Researcher: A methionine on a target helix, met by several of the binder's aromatic rings, marks this methionine-rich site on a Drexlerviridae tail assembly chaperone.

The target sequence is: MSKKFKITLGRLPDFKLPVSMTLQNGETGDMCFTVRHLKASELQEMMQQEKPVSDVEFIKTIASGWDLEEEFNDENIAELLSLFPMAAASMMEAYTAAMIGARAKN

The starting design, a 65-residue minibinder that engages it with two helices, is: MSEEEREERRRRKRERAFEELQEIYSEFKEAFLENEGSMSEKEREEMNHEYMRESWRVFVEMMSE

Modeller: The structures are computed rather than measured, as is every verdict on whether binding rises, falls or holds. Each round is compared with the reference, the best design so far.

Researcher: After M62A, does the binder attach better than before?

Modeller: Yes, it is predicted to attach better, and becomes the reference. Met62, on the binder's second helix, rests against target Ile100, whereas alanine has no steady partner at this stage. The contacts don't explain the gain.

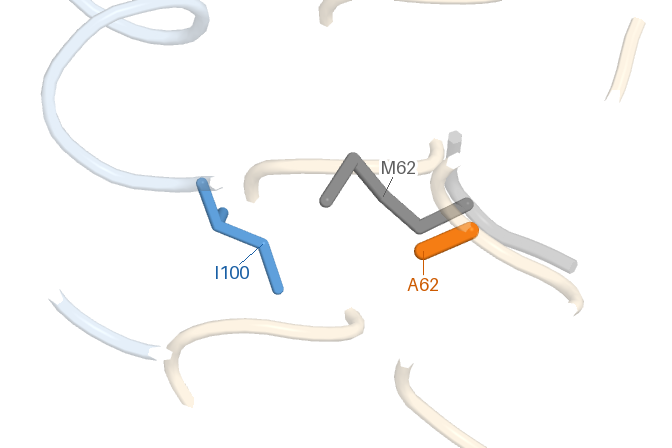
M62A beside target Ile100, with the old side chain gray, the new one orange and target residues blue. Throughout, dashed lines are the polar contacts of just the one model drawn; the text follows the consensus of the predictions, so the two can differ.

Researcher: Is Y51K harmful or helpful?

Modeller: Very harmful, the prediction suggests. The second helix's Tyr51 covers target Ala89, and with lysine the binder cannot be placed reliably. A flexible, charged chain probably substitutes poorly for a ring over that small nonpolar residue.

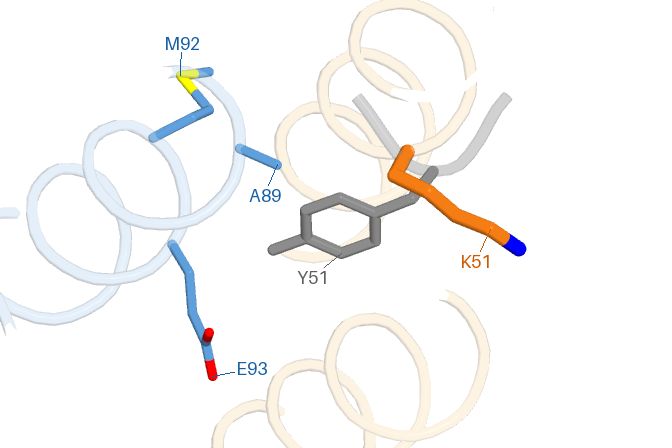
Y51K with target Ala89, Met92 and Glu93.

Researcher: If we introduce E15Q+L21I, should we expect improvement?

Modeller: No, expect a decline. On the first helix, position 15 has no steady contact either way. Binder Leu21 grazes target Thr96 and Ile100, while isoleucine reaches only Thr96. Its branching may suit the helix less, but neither substitution is tested alone.

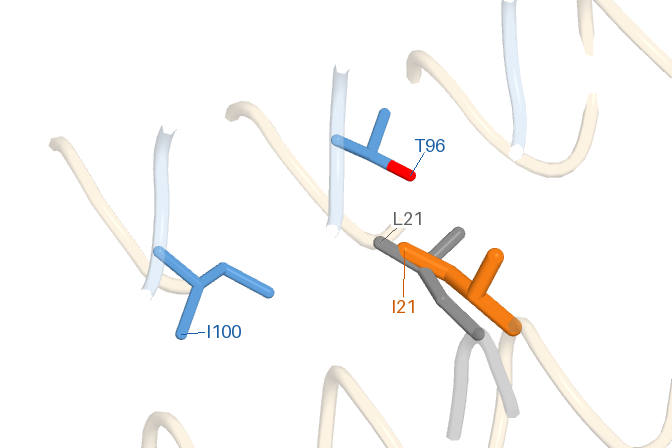
L21I with target Thr96 and Ile100.

Researcher: Does F32W+Y51G leave binding intact?

Modeller: No, it severely impairs predicted binding, leaving no trustworthy arrangement. In the reference, binder Phe32 meets target Met86, and binder Tyr51 meets target Ala89. Glycine removes a ring and tends to loosen helices, though the bulkier tryptophan may also contribute.

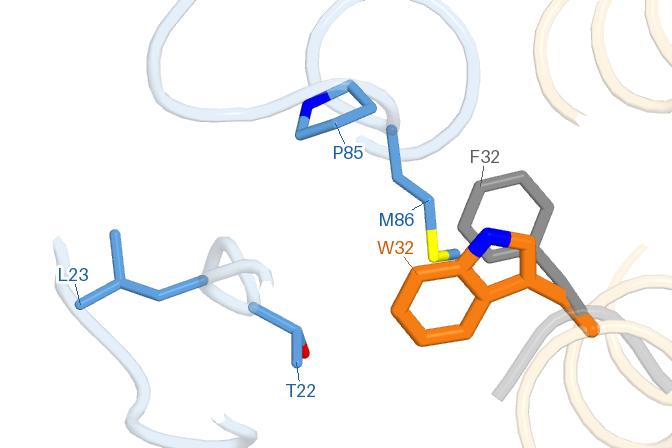
F32W, laid onto the earlier design's pose, with target Thr22, Leu23, Pro85 and Met86.

Researcher: Is K29I an upgrade over the reference?

Modeller: No, it's a predicted downgrade. Either side chain at this first-helix position touches target Met86, but binder Asn48 loses its hydrogen bond to the backbone of target Pro85, so the cost may be indirect.

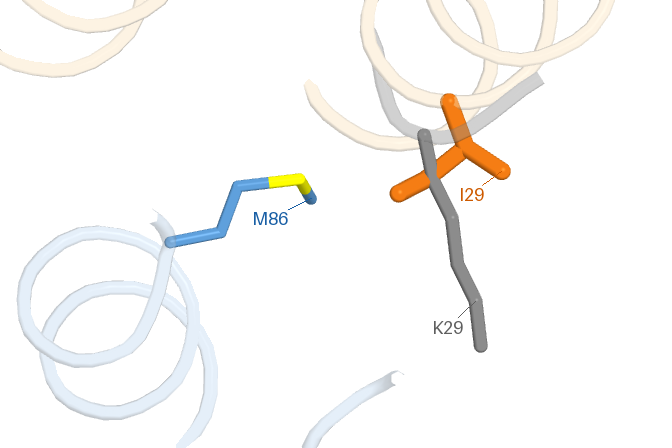
K29I with target Met86.

Researcher: Does the binder attach better after K29L+H49Y?

Modeller: No, it is modelled as attaching far less well. Leucine keeps the contact with target Met86, and tyrosine trades histidine's faint touch on target Asp55 for packing against Pro52. Binder Met52 leaves target Met92, but the contacts hardly explain so large a drop.

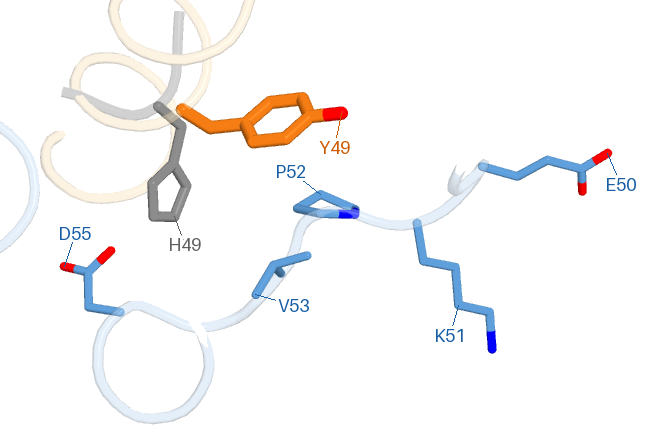
H49Y with target Pro52, Val53 and Asp55.

Researcher: Is H49W helpful or harmful?

Modeller: Helpful, by the prediction, and it joins the reference. Where histidine only brushes target Asp55, tryptophan spreads from the second helix across target Met46, Met47, Pro52 and Val53. Covering that nonpolar patch seems to outweigh the packing that binder Trp56 gives up.

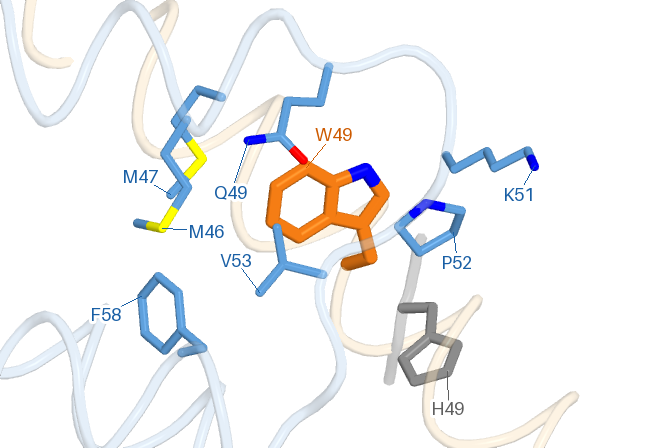
H49W with target Met46, Met47, Pro52 and Val53.

Researcher: Should we expect Y25F to improve the binder?

Modeller: No, expect no meaningful change, so tyrosine stays. From the first helix, both rings lie against target Met86, Ser90 and Glu93. Only tyrosine hydrogen-bonds to Ser90, which suggests that bond adds little.

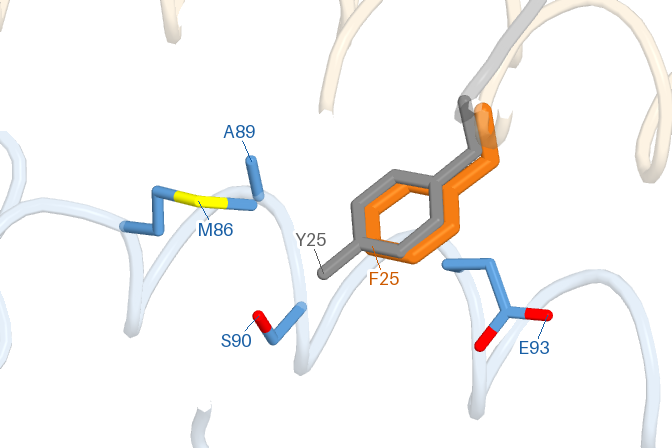
Y25F with target Met86, Ala89, Ser90 and Glu93.

Researcher: Does Y25E leave binding intact?

Modeller: No, computed binding suffers badly. Glutamate gives up the ring's contacts with target Met86 and Ser90 and puts a negative charge beside target Glu93. Lost packing and repulsion probably both matter.

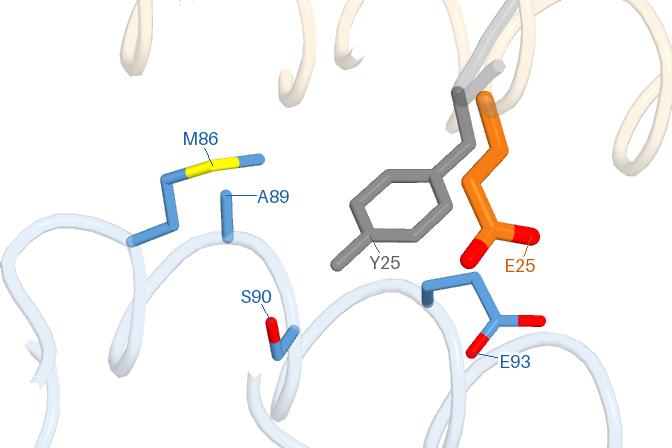
Y25E with target Met86, Ala89, Ser90 and Glu93.

Researcher: Is S55A+V60L an upgrade?

Modeller: Yes, a predicted upgrade, and both carry forward. On the second helix, position 55 still meets target Met92 and position 60 still skims target Gln44, while binder Leu21 settles against target Thr96 and Ala97. Both new residues favor helices, and alanine suits a nonpolar neighbor, so either could be responsible.

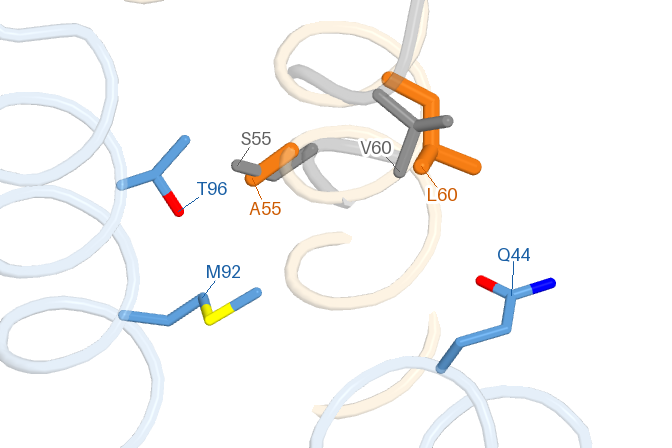
S55A+V60L with target Gln44, Met92 and Thr96.

Researcher: After F28M+N48S, does the binder attach better?

Modeller: No, far less well in the prediction. Methionine keeps phenylalanine's contacts with target Met86 and Ala89. Serine still hydrogen-bonds to target Asp55, but lacks asparagine's reach to the target's Pro85 backbone and Ala89. That broken bridge is a plausible cause, as is the missing ring.

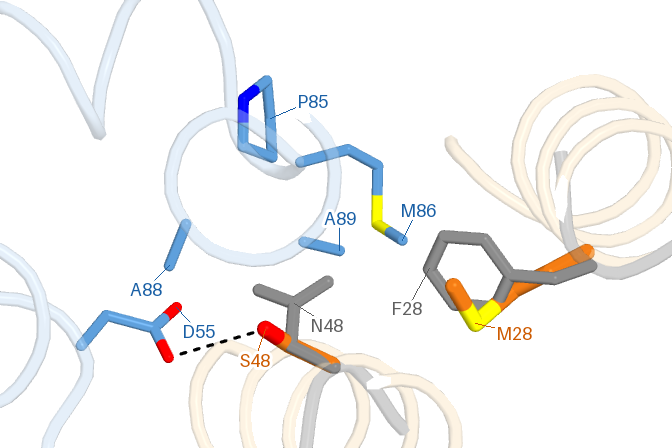
F28M+N48S with target Asp55, Pro85, Met86 and Ala89.

Researcher: Is R14M+L60Q harmful or helpful?

Modeller: Neither, as modelled, so the reference stands. Arginine only grazes target Ile100, whereas methionine lies against it and Ala104. Glutamine turns a light touch on target Gln44 into a hydrogen bond. These added contacts bring no evident net benefit.

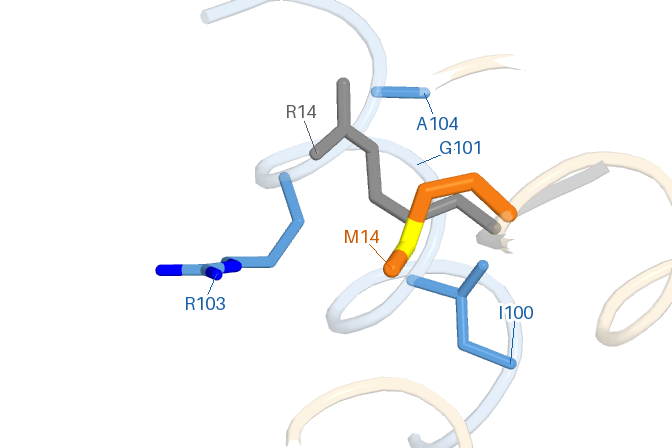
R14M with target Ile100, Arg103 and Ala104.

Researcher: If we introduce F18L+E45Q+Y51F, should the binder improve?

Modeller: Yes, improvement is expected, and all three enter the reference. Leucine retains target Ala97 and Ile100 while releasing Gly101, and phenylalanine retains target Ala89 and Glu93. Glutamine keeps the hydrogen bond to target Asp55's backbone without setting one negative charge beside another. That relief may help, though no variant isolates it.

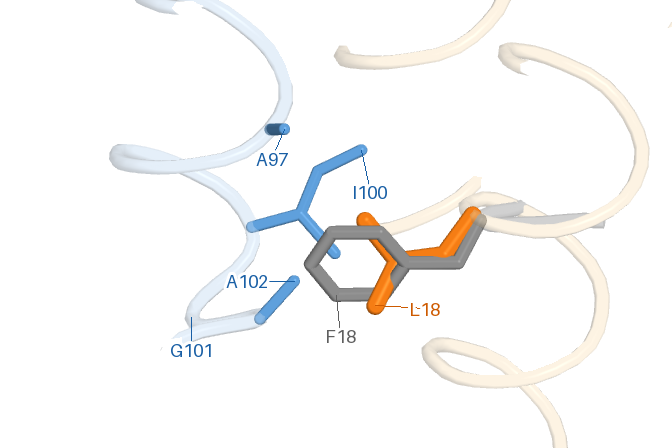
F18L with target Ala97, Ile100 and Gly101.

Researcher: Does Y25W+F51W+M63L leave binding intact?

Modeller: No, it impairs predicted binding. Binder Trp25 loses tyrosine's hydrogen bond to target Ser90, while binder Trp51 gains one to target Ala89's backbone. Leucine drops methionine's contact with target Ile100. Both tryptophans press on target Ala89 and Glu93, so crowding is possible.

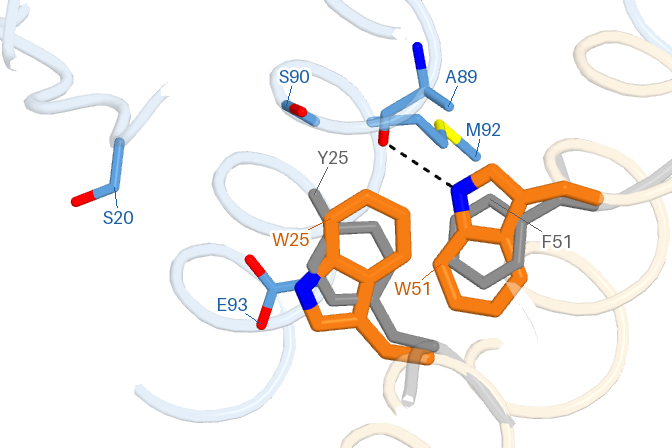
Y25W+F51W with target Ala89, Ser90, Met92 and Glu93.

Researcher: Is F51I+R53F an upgrade over the reference?

Modeller: No, it's a steep predicted downgrade. Binder Phe53 engages target Met47 more fully than arginine does, but Ile51 scarcely reaches target Ala89 and leaves Glu93. I suspect the lost ring at binder position 51, in line with the lysine and glycine variants.

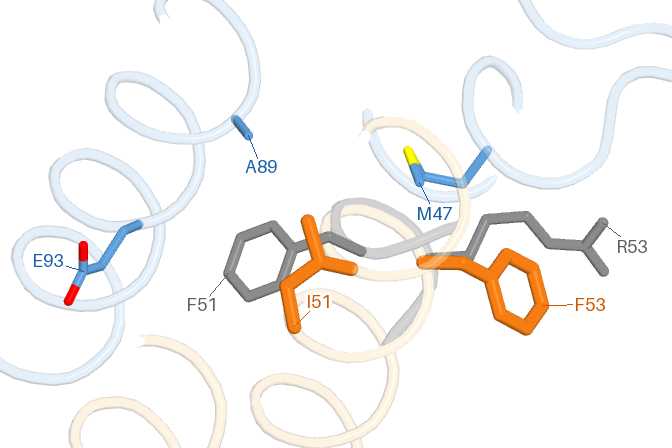
F51I+R53F with target Met47, Ala89 and Glu93.

Researcher: Does the binder attach better after N48A+W56V?

Modeller: No, it is expected to attach less well. Alanine forfeits asparagine's hydrogen bonds to target Asp55 and Pro85. Valine keeps target Leu43 and Met47, but loses tryptophan's hold on Ala40, Gln44 and Met92. Either second-helix substitution could account for the decline.

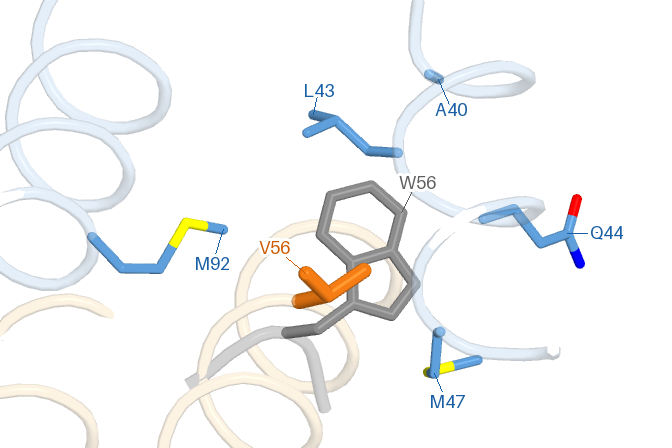
W56V with target Ala40, Leu43, Gln44, Met47 and Met92.

Researcher: Which design comes out best overall?

Modeller: The one carrying F18L+E45Q+H49W+Y51F+S55A+V60L+M62A. It is predicted to bind far better than the start, with a confidently modelled interface.

Its sequence is: MSEEEREERRRRKRERALEELQEIYSEFKEAFLENEGSMSEKERQEMNWEFMREAWRVFLEAMSE

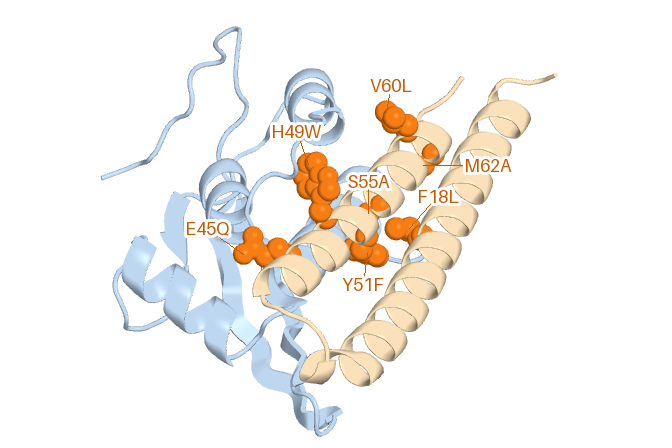
The whole final complex, with the target pale blue, the binder pale orange and side chains that differ from the start as orange spheres.

Researcher: What does this target want from a binder?

Modeller: The predictions favor broad nonpolar cover for its methionines and their neighbors. On the binder's first helix, Phe28 and Phe32 meet target Met86, while Leu18 and Leu21 lie around target Ala97. Binder position 25 does about equally well with tyrosine or phenylalanine.

On the binder's second helix, they favor tryptophan at 49, against target Met47, Pro52 and Val53, and phenylalanine or tyrosine at 51, over target Ala89. Binder Met52, Ala55 and Trp56 surround target Met92, and alanine outperforms methionine at binder position 62. Facing target Asp55, the favored design uses neutral hydrogen-bonding side chains, Gln45 and Asn48, though that evidence comes from combined substitutions.

The predictions argue against glutamate at binder position 25, lysine at 51 and isoleucine at 29. Less directly, they disfavor any loss of the ring at 51, tryptophans at both 25 and 51, and shrinking Asn48 or Trp56.